Q: The target is the DUF1902 domain-containing protein from Rhodopila globiformis: MERMMADQPLGHDKPGADDMGSLQVQAHWDAAAEVWWAESDDLPGLATEAPSFPELMTHIKSLAPTIIRENLGRRPDGLSVRVAGNASEETFKING

The starting nanobody, numbered sequentially along its chain: EVQLVESGGGLVQAGGSLRLSCVASGITIRGEALAWYRQPPGNERDWVATILHDRTEYADSVKGRFTVSRDNAKNTLYLQMNSLEPEDTATYYCWDLYRQIWGQGTLVTVSS

In silico complex, binder last:
Amino acid sequence: MERMMADQPLGHDKPGADDMGSLQVQAHWDAAAEVWWAESDDLPGLATEAPSFPELMTHIKSLAPTIIRENLGRRPDGLSVRVAGNASEETFKING
Amino acid sequence: EVQLVESGGGLVQAGGSLRLSCVASGITIRGEALAWYRQPPGNERDWVATILHDRTEYADSVKGRFTVSRDNAKNTLYLQMNSLEPEDTATYYCWDLYRQIWGQGTLVTVSS
């Protein structure tokens, strides 16, 4: 189900509804432990770490649907998650 | 085989305290992200608390009353519950975030 093209709100390239629905995750580099770790006020209870940002993203993509469903009581389909840290950023949309 | 087994549930009066345990086997909990959830009778499961290393996070409904902790030597996750209210009545589950496995649950009943 797609909804980004009507009156051209921010669509897939710039979806207004998806941007307003984006859940924010903060990523941090811990130099002493040599890991990236994640936290989020929007995804309460999210906790994960990884030795690289791409691996952290893999963990977050795996966990986010469960956190959204179990901790927020929301359907994860169609929600977007933006992950950002120092000089690194990636957004993904959860697909059903 | 990886298992999480909860214990310590029971009947307690409002205002009382209880400590739940979750013993892990088949994995070491050091470095795992672990969580407590609860399912009130007839309701959906609610997140309670998460711990990774020394970082903890709590649901608003339990902040200040519940404390999550772990003992790596005993491979055990704990939930200390203070100032219990009837609304805390639920089956409490531990959960390993990385492996996405649940324990079998332990029932806590808080009577007025």

A: All structures and binding effects here are computed, reflecting a model's judgment of the interface rather than measurement.

Q: Does the binder attach better after swapping R to K at position 55, in CDR2?

A: No, it is predicted to attach less well. The binder's R55 rests against target W37 and forms a salt bridge with target E49, while the lysine variant has no reliable placement. Charge alone seems insufficient, so arginine's reach and flat tip may matter.

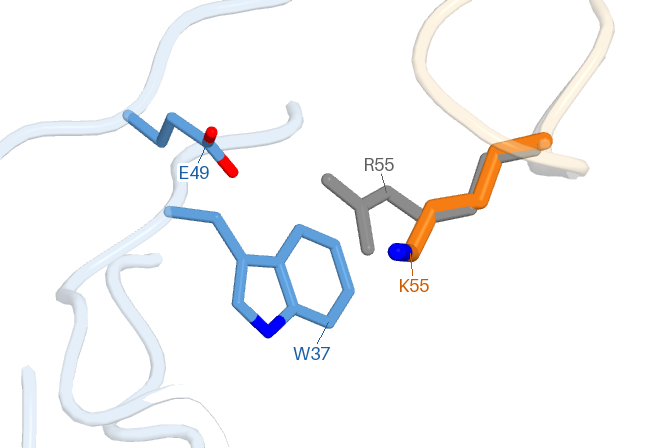
R to K at position 55 beside target W37 and E49, with the old side chain gray, the new one orange and target residues blue. Here and below, any dashes link polar atoms that lie close in one sampled model; the text counts only contacts that most of the models share.

Q: How does pairing R to S at position 55 with L to E at position 97, in CDR3, change binding?

A: It sharply erodes predicted binding, leaving no dependable pose. Serine is too short to replace arginine's contacts, and glutamate brings charge where leucine meets the target's nonpolar A47. Either could be responsible.

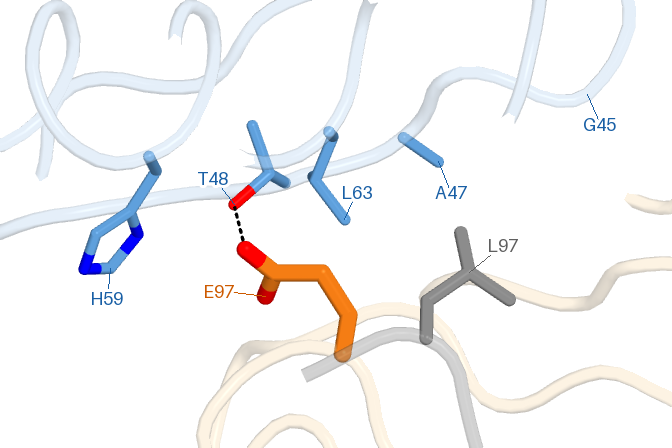
L to E at position 97, with target G45, A47 and L63.

Q: Do L to R at position 52 and Y to M at position 98 together improve complementarity?

A: No, modelled binding worsens greatly. In CDR2, L52 lies against target A47 and T48. In CDR3, Y98 touches target T48 and hydrogen-bonds to the backbone of target E49. The variant's pose is uncertain, and the two swaps' effects cannot be separated.

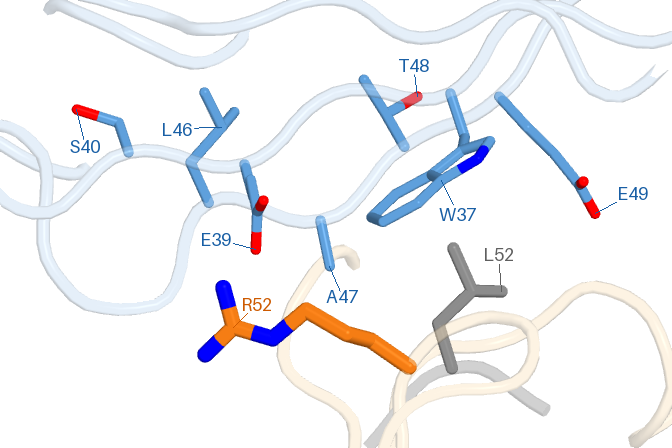
L to R at position 52, with target A47, T48 and E49.

Q: Does the binder bind better with T to S at position 50, in CDR2?

A: No, the prediction is worse. T50 nestles against target G45 and hydrogen-bonds to its backbone. Serine keeps the hydroxyl, yet the model cannot settle on a pose, suggesting that threonine's methyl helps fill the space or orient the bond.

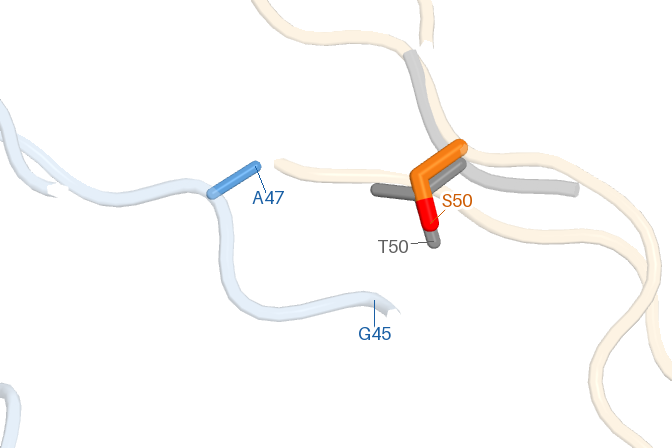
T to S at position 50, with target G45 and A47.

Q: How does R to V at position 55 compare with the parent, the best design so far?

A: It probably underperforms by a wide margin, and no trustworthy pose is predicted. Short, uncharged valine cannot form a salt bridge with target E49 and may fall short of target W37.

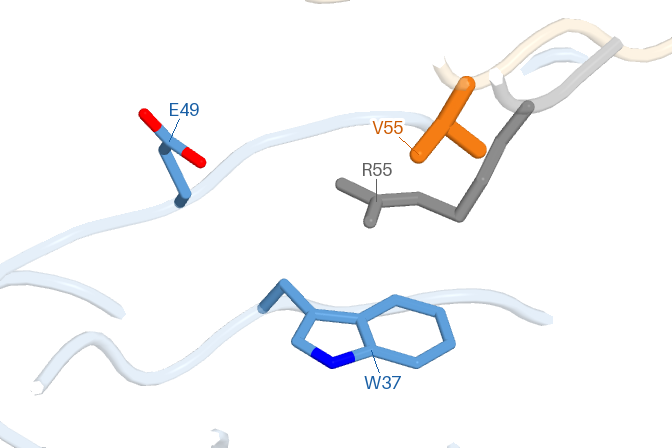
R to V at position 55, with target W37 and E49.

Q: Characterise the outcome of R to I at position 55.

A: Severely impaired binding is predicted, again without a clear pose. Isoleucine offers more nonpolar surface than valine, but that apparently cannot replace a long, charged side chain between target W37 and E49.

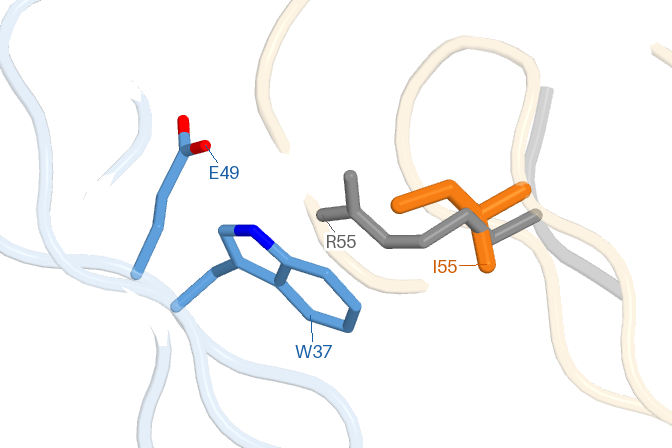
R to I at position 55, with target W37 and E49.

Q: Does the binder attach better after L to D at position 97?

A: No, it is expected to attach far less well. Leucine's contact with target A47 gives way to an unresolved pose. A carboxylate is probably costly to bury on this nonpolar patch, which would also fit the earlier glutamate result.

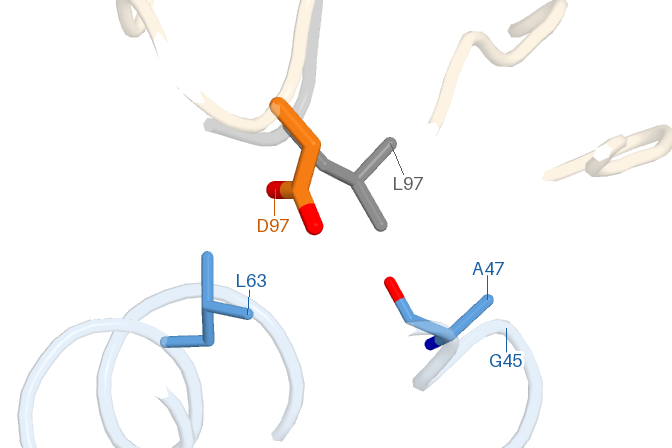
L to D at position 97, with target G45, A47 and L63.

Q: How does E to Q at position 57, in CDR2, change binding?

A: It greatly boosts predicted binding, and this variant becomes the parent. Glutamate touches target P44 and hydrogen-bonds to the backbone of target G45. Glutamine sits against G45 and bonds to the backbones of both G45 and L46. Its neutral amide can donate hydrogen bonds as well as accept them, which likely suits this loop. The gain comes despite binder Q100 losing its backbone bond to target S62.

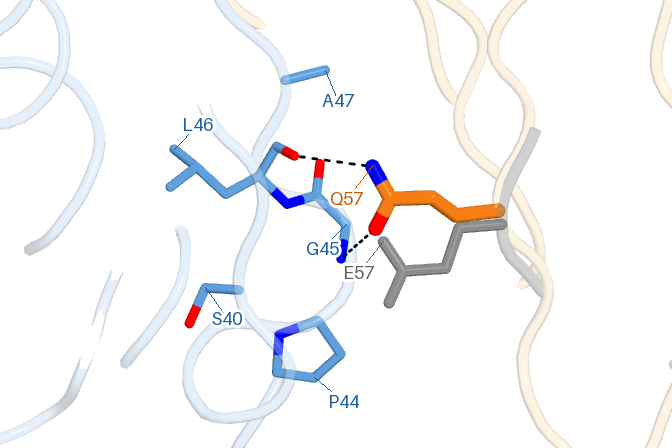
E to Q at position 57, with target P44, G45 and L46.

Q: Does L to Q at position 52 improve complementarity?

A: No, computed binding worsens greatly. In this parent, leucine lies across target A47, T48 and E49, whereas the glutamine variant has no convincing pose. That stretch seems to want a nonpolar partner.

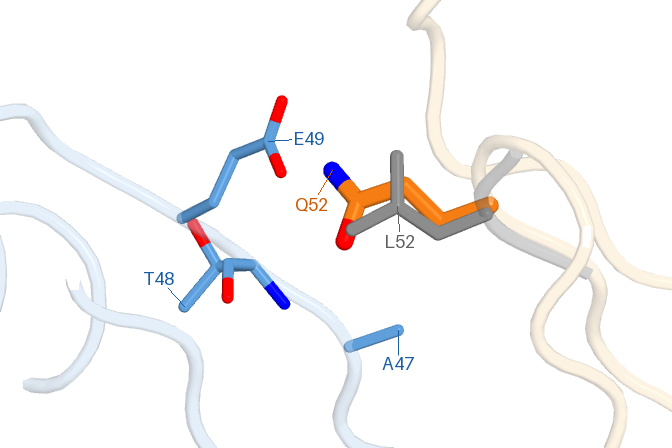
L to Q at position 52, overlaid on the parent's pose, with target A47, T48 and E49.

Q: Does the binder bind better with L to S at position 52 plus R to V at position 55?

A: No, it is predicted to be far worse, with no settled pose. Both side chains shrink, probably uncovering target A47 to E49 and W37, now R55's only partner. Valine was already harmful alone, so serine's share is unknown.

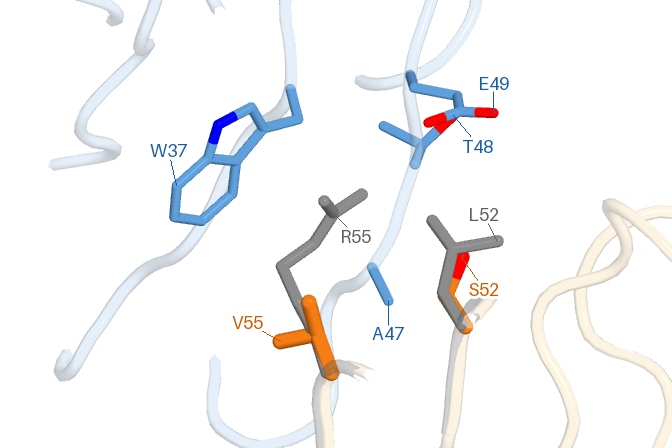
L to S at position 52 and R to V at position 55, overlaid on the parent's pose, with target W37, A47 and E49.

Q: How does L to F at position 52 with Q to R at position 57 compare with the parent?

A: It probably underperforms badly, and the predicted pose is unreliable. Phenylalanine may crowd leucine's spot on target A47 to E49, and arginine may be too long to copy glutamine's bonds to target G45 and L46. Neither effect is isolated.

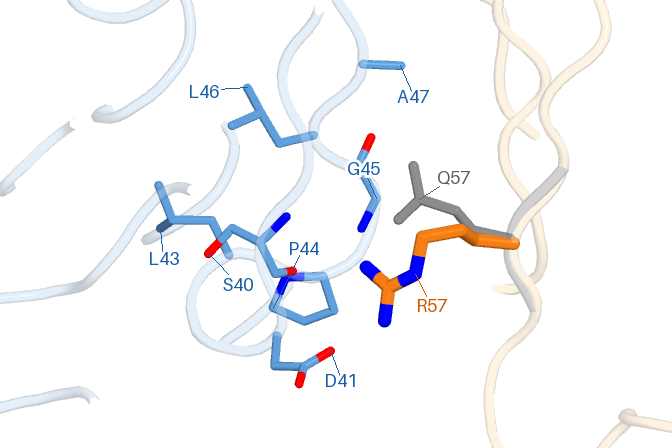
Q to R at position 57, overlaid on the parent's pose, with target P44, G45 and L46.

Q: Characterise the outcome of A to K at position 33, in CDR1.

A: Heavily impaired binding is predicted. The binder's alanine sits directly against target A47, and with lysine no firm pose emerges. There is probably little room here for a long, charged side chain.

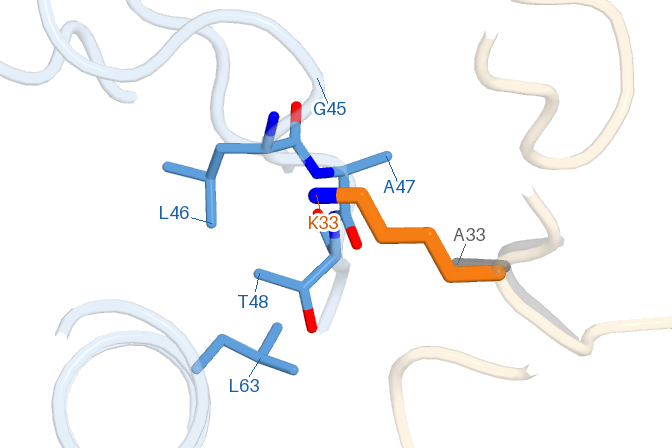
A to K at position 33, overlaid on the parent's pose, with target G45, L46 and A47.

Q: Does the binder attach better after H to R at position 53, in CDR2, and Y to F at position 98?

A: Yes, it is predicted to attach better, and both swaps enter the parent. Histidine touches and hydrogen-bonds to target E49, while arginine keeps the contact and forms a salt bridge. Tyrosine by now only grazes target T48, while phenylalanine leans on target H59. Either swap, or both, could supply the gain.

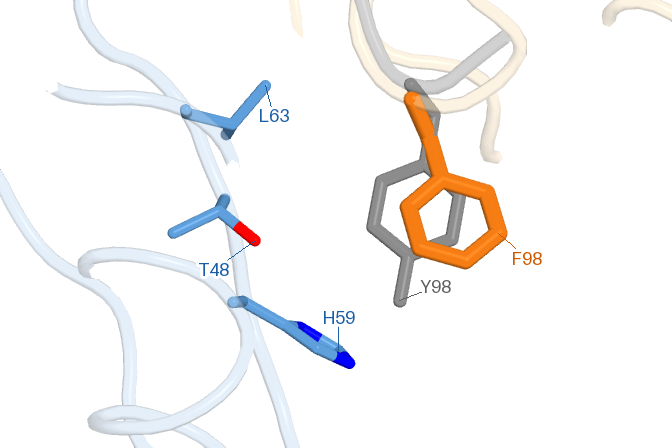
Y to F at position 98, with target T48, H59 and L63.

Q: How does R to P at position 53 change binding?

A: It strongly erodes modelled binding and leaves the pose in doubt. Proline cannot keep the salt bridge with target E49, and its rigid ring may also distort CDR2.

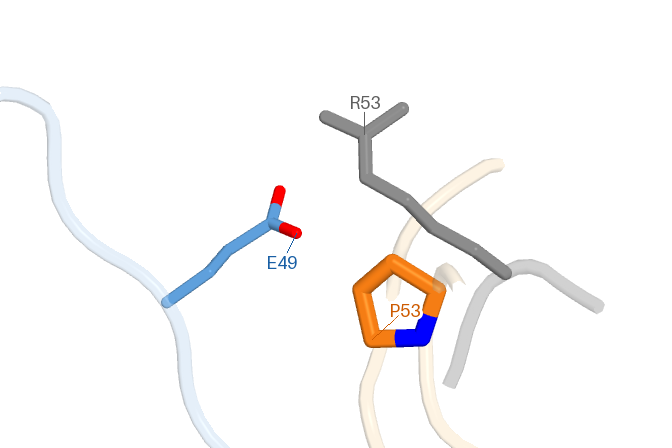
R to P at position 53, overlaid on the parent's pose, with target E49.

Q: Does R to L at position 53 improve complementarity?

A: No, predicted binding worsens greatly. Arginine's salt bridge and close contact with target E49 dwindle to a faint touch. A greasy side chain offers that carboxylate no polar partner.

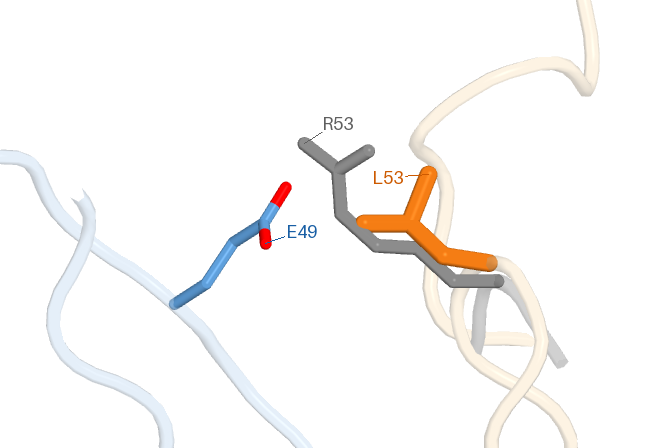
R to L at position 53, with target E49.

Q: Does the binder bind better with T to K at position 50?

A: No, the prediction is far worse, with no secure pose. Threonine fits closely against target G45 and bonds to its backbone, and lysine is probably too long for that space. With serine also weaker, the size requirement looks narrow.

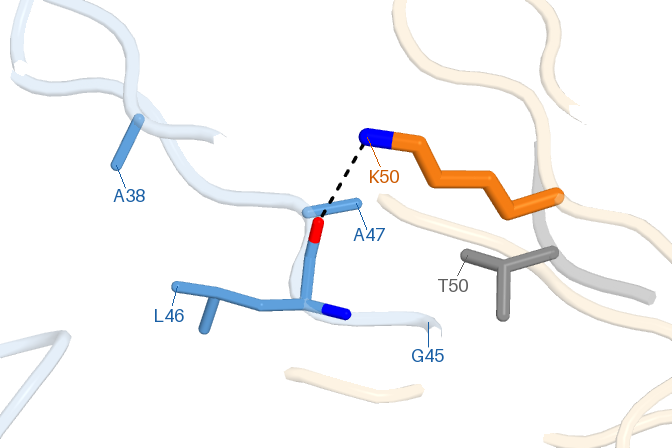
T to K at position 50, with target G45, L46 and A47.

Q: How does R to A at position 53 compare with the parent?

A: It probably underperforms, though the predicted drop is smaller than with leucine or proline. Alanine makes no lasting contact with the target. All three swaps remove the salt bridge to target E49, which supports its value, but the contacts do not explain why alanine costs less.

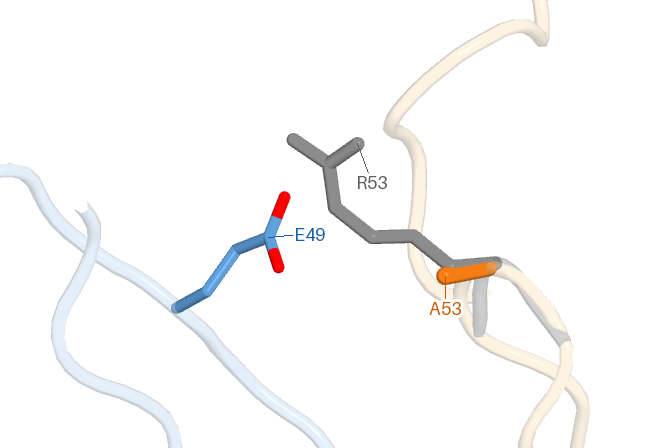
R to A at position 53, with target E49.

Q: Characterise the outcome of L to S at position 97.

A: Improved binding is predicted, and the swap is kept. In this parent, leucine only brushes target G45, A47 and L63, whereas serine sits against L63. Binder W95 and Q100 also gain contact with L63, and Q100 hydrogen-bonds to target T66. A smaller residue may let CDR3 settle onto the target helix, without aspartate's charge.

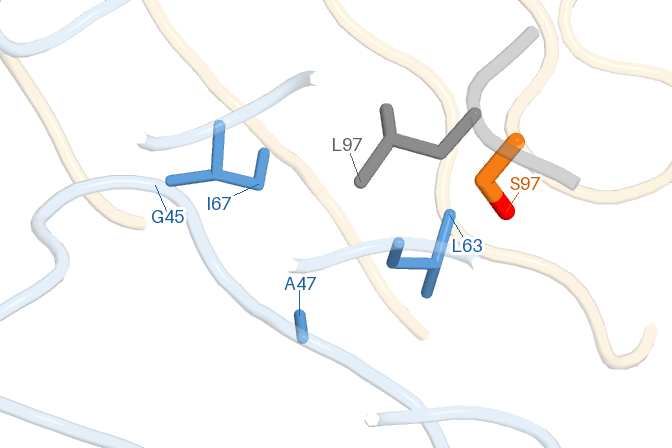
L to S at position 97, with target A47, L63 and I67.

Q: Which design comes out best overall?

A: The one carrying H to R at position 53, E to Q at position 57, L to S at position 97 and Y to F at position 98. Its interface is confidently modelled, and it is predicted to bind far better than the start.

Its sequence: EVQLVESGGGLVQAGGSLRLSCVASGITIRGEALAWYRQPPGNERDWVATILRDRTQYADSVKGRFTVSRDNAKNTLYLQMNSLEPEDTATYYCWDSFRQIWGQGTLVTVSS

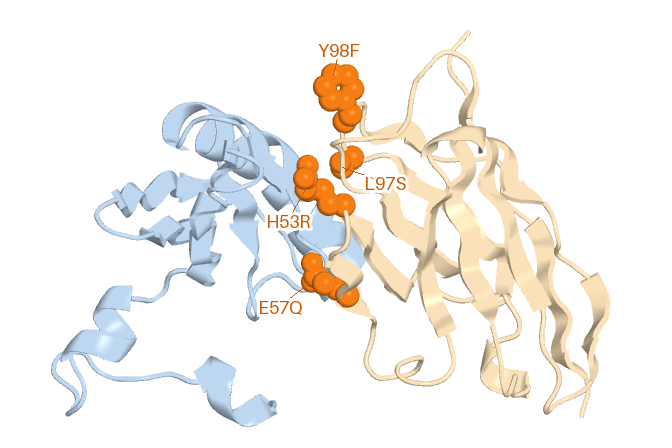
The final complex, with the target pale blue, the binder pale orange and the changed side chains as orange spheres.

Q: What does this target want from a binder?

A: The predictions favor a close, uncharged fit along the target's P44 to A47 loop: small A33, T50 with its hydroxyl and methyl, the amide of Q57 bonding to the backbone, and nonpolar L52 extending onto the adjoining strand.

On the target's strands they favor arginines. Binder R53 pairs with E49, and R55 rests on W37 and, in the final model, forms a salt bridge with D30.

By the target's helix they favor small, neutral S97, letting binder W95 and Q100 meet L63 and T66. Framework Y37, R45, W47 and W102 also contribute contacts around target E70 and N71, though no step tests them. The role of F98 is uncertain, as it has no clear final contact.

The predictions argue against lysine at 33 or 50, serine at 50, glutamine at 52, acidic residues at 57 or 97, nonpolar residues at 53, and giving up arginine at 55, even for lysine.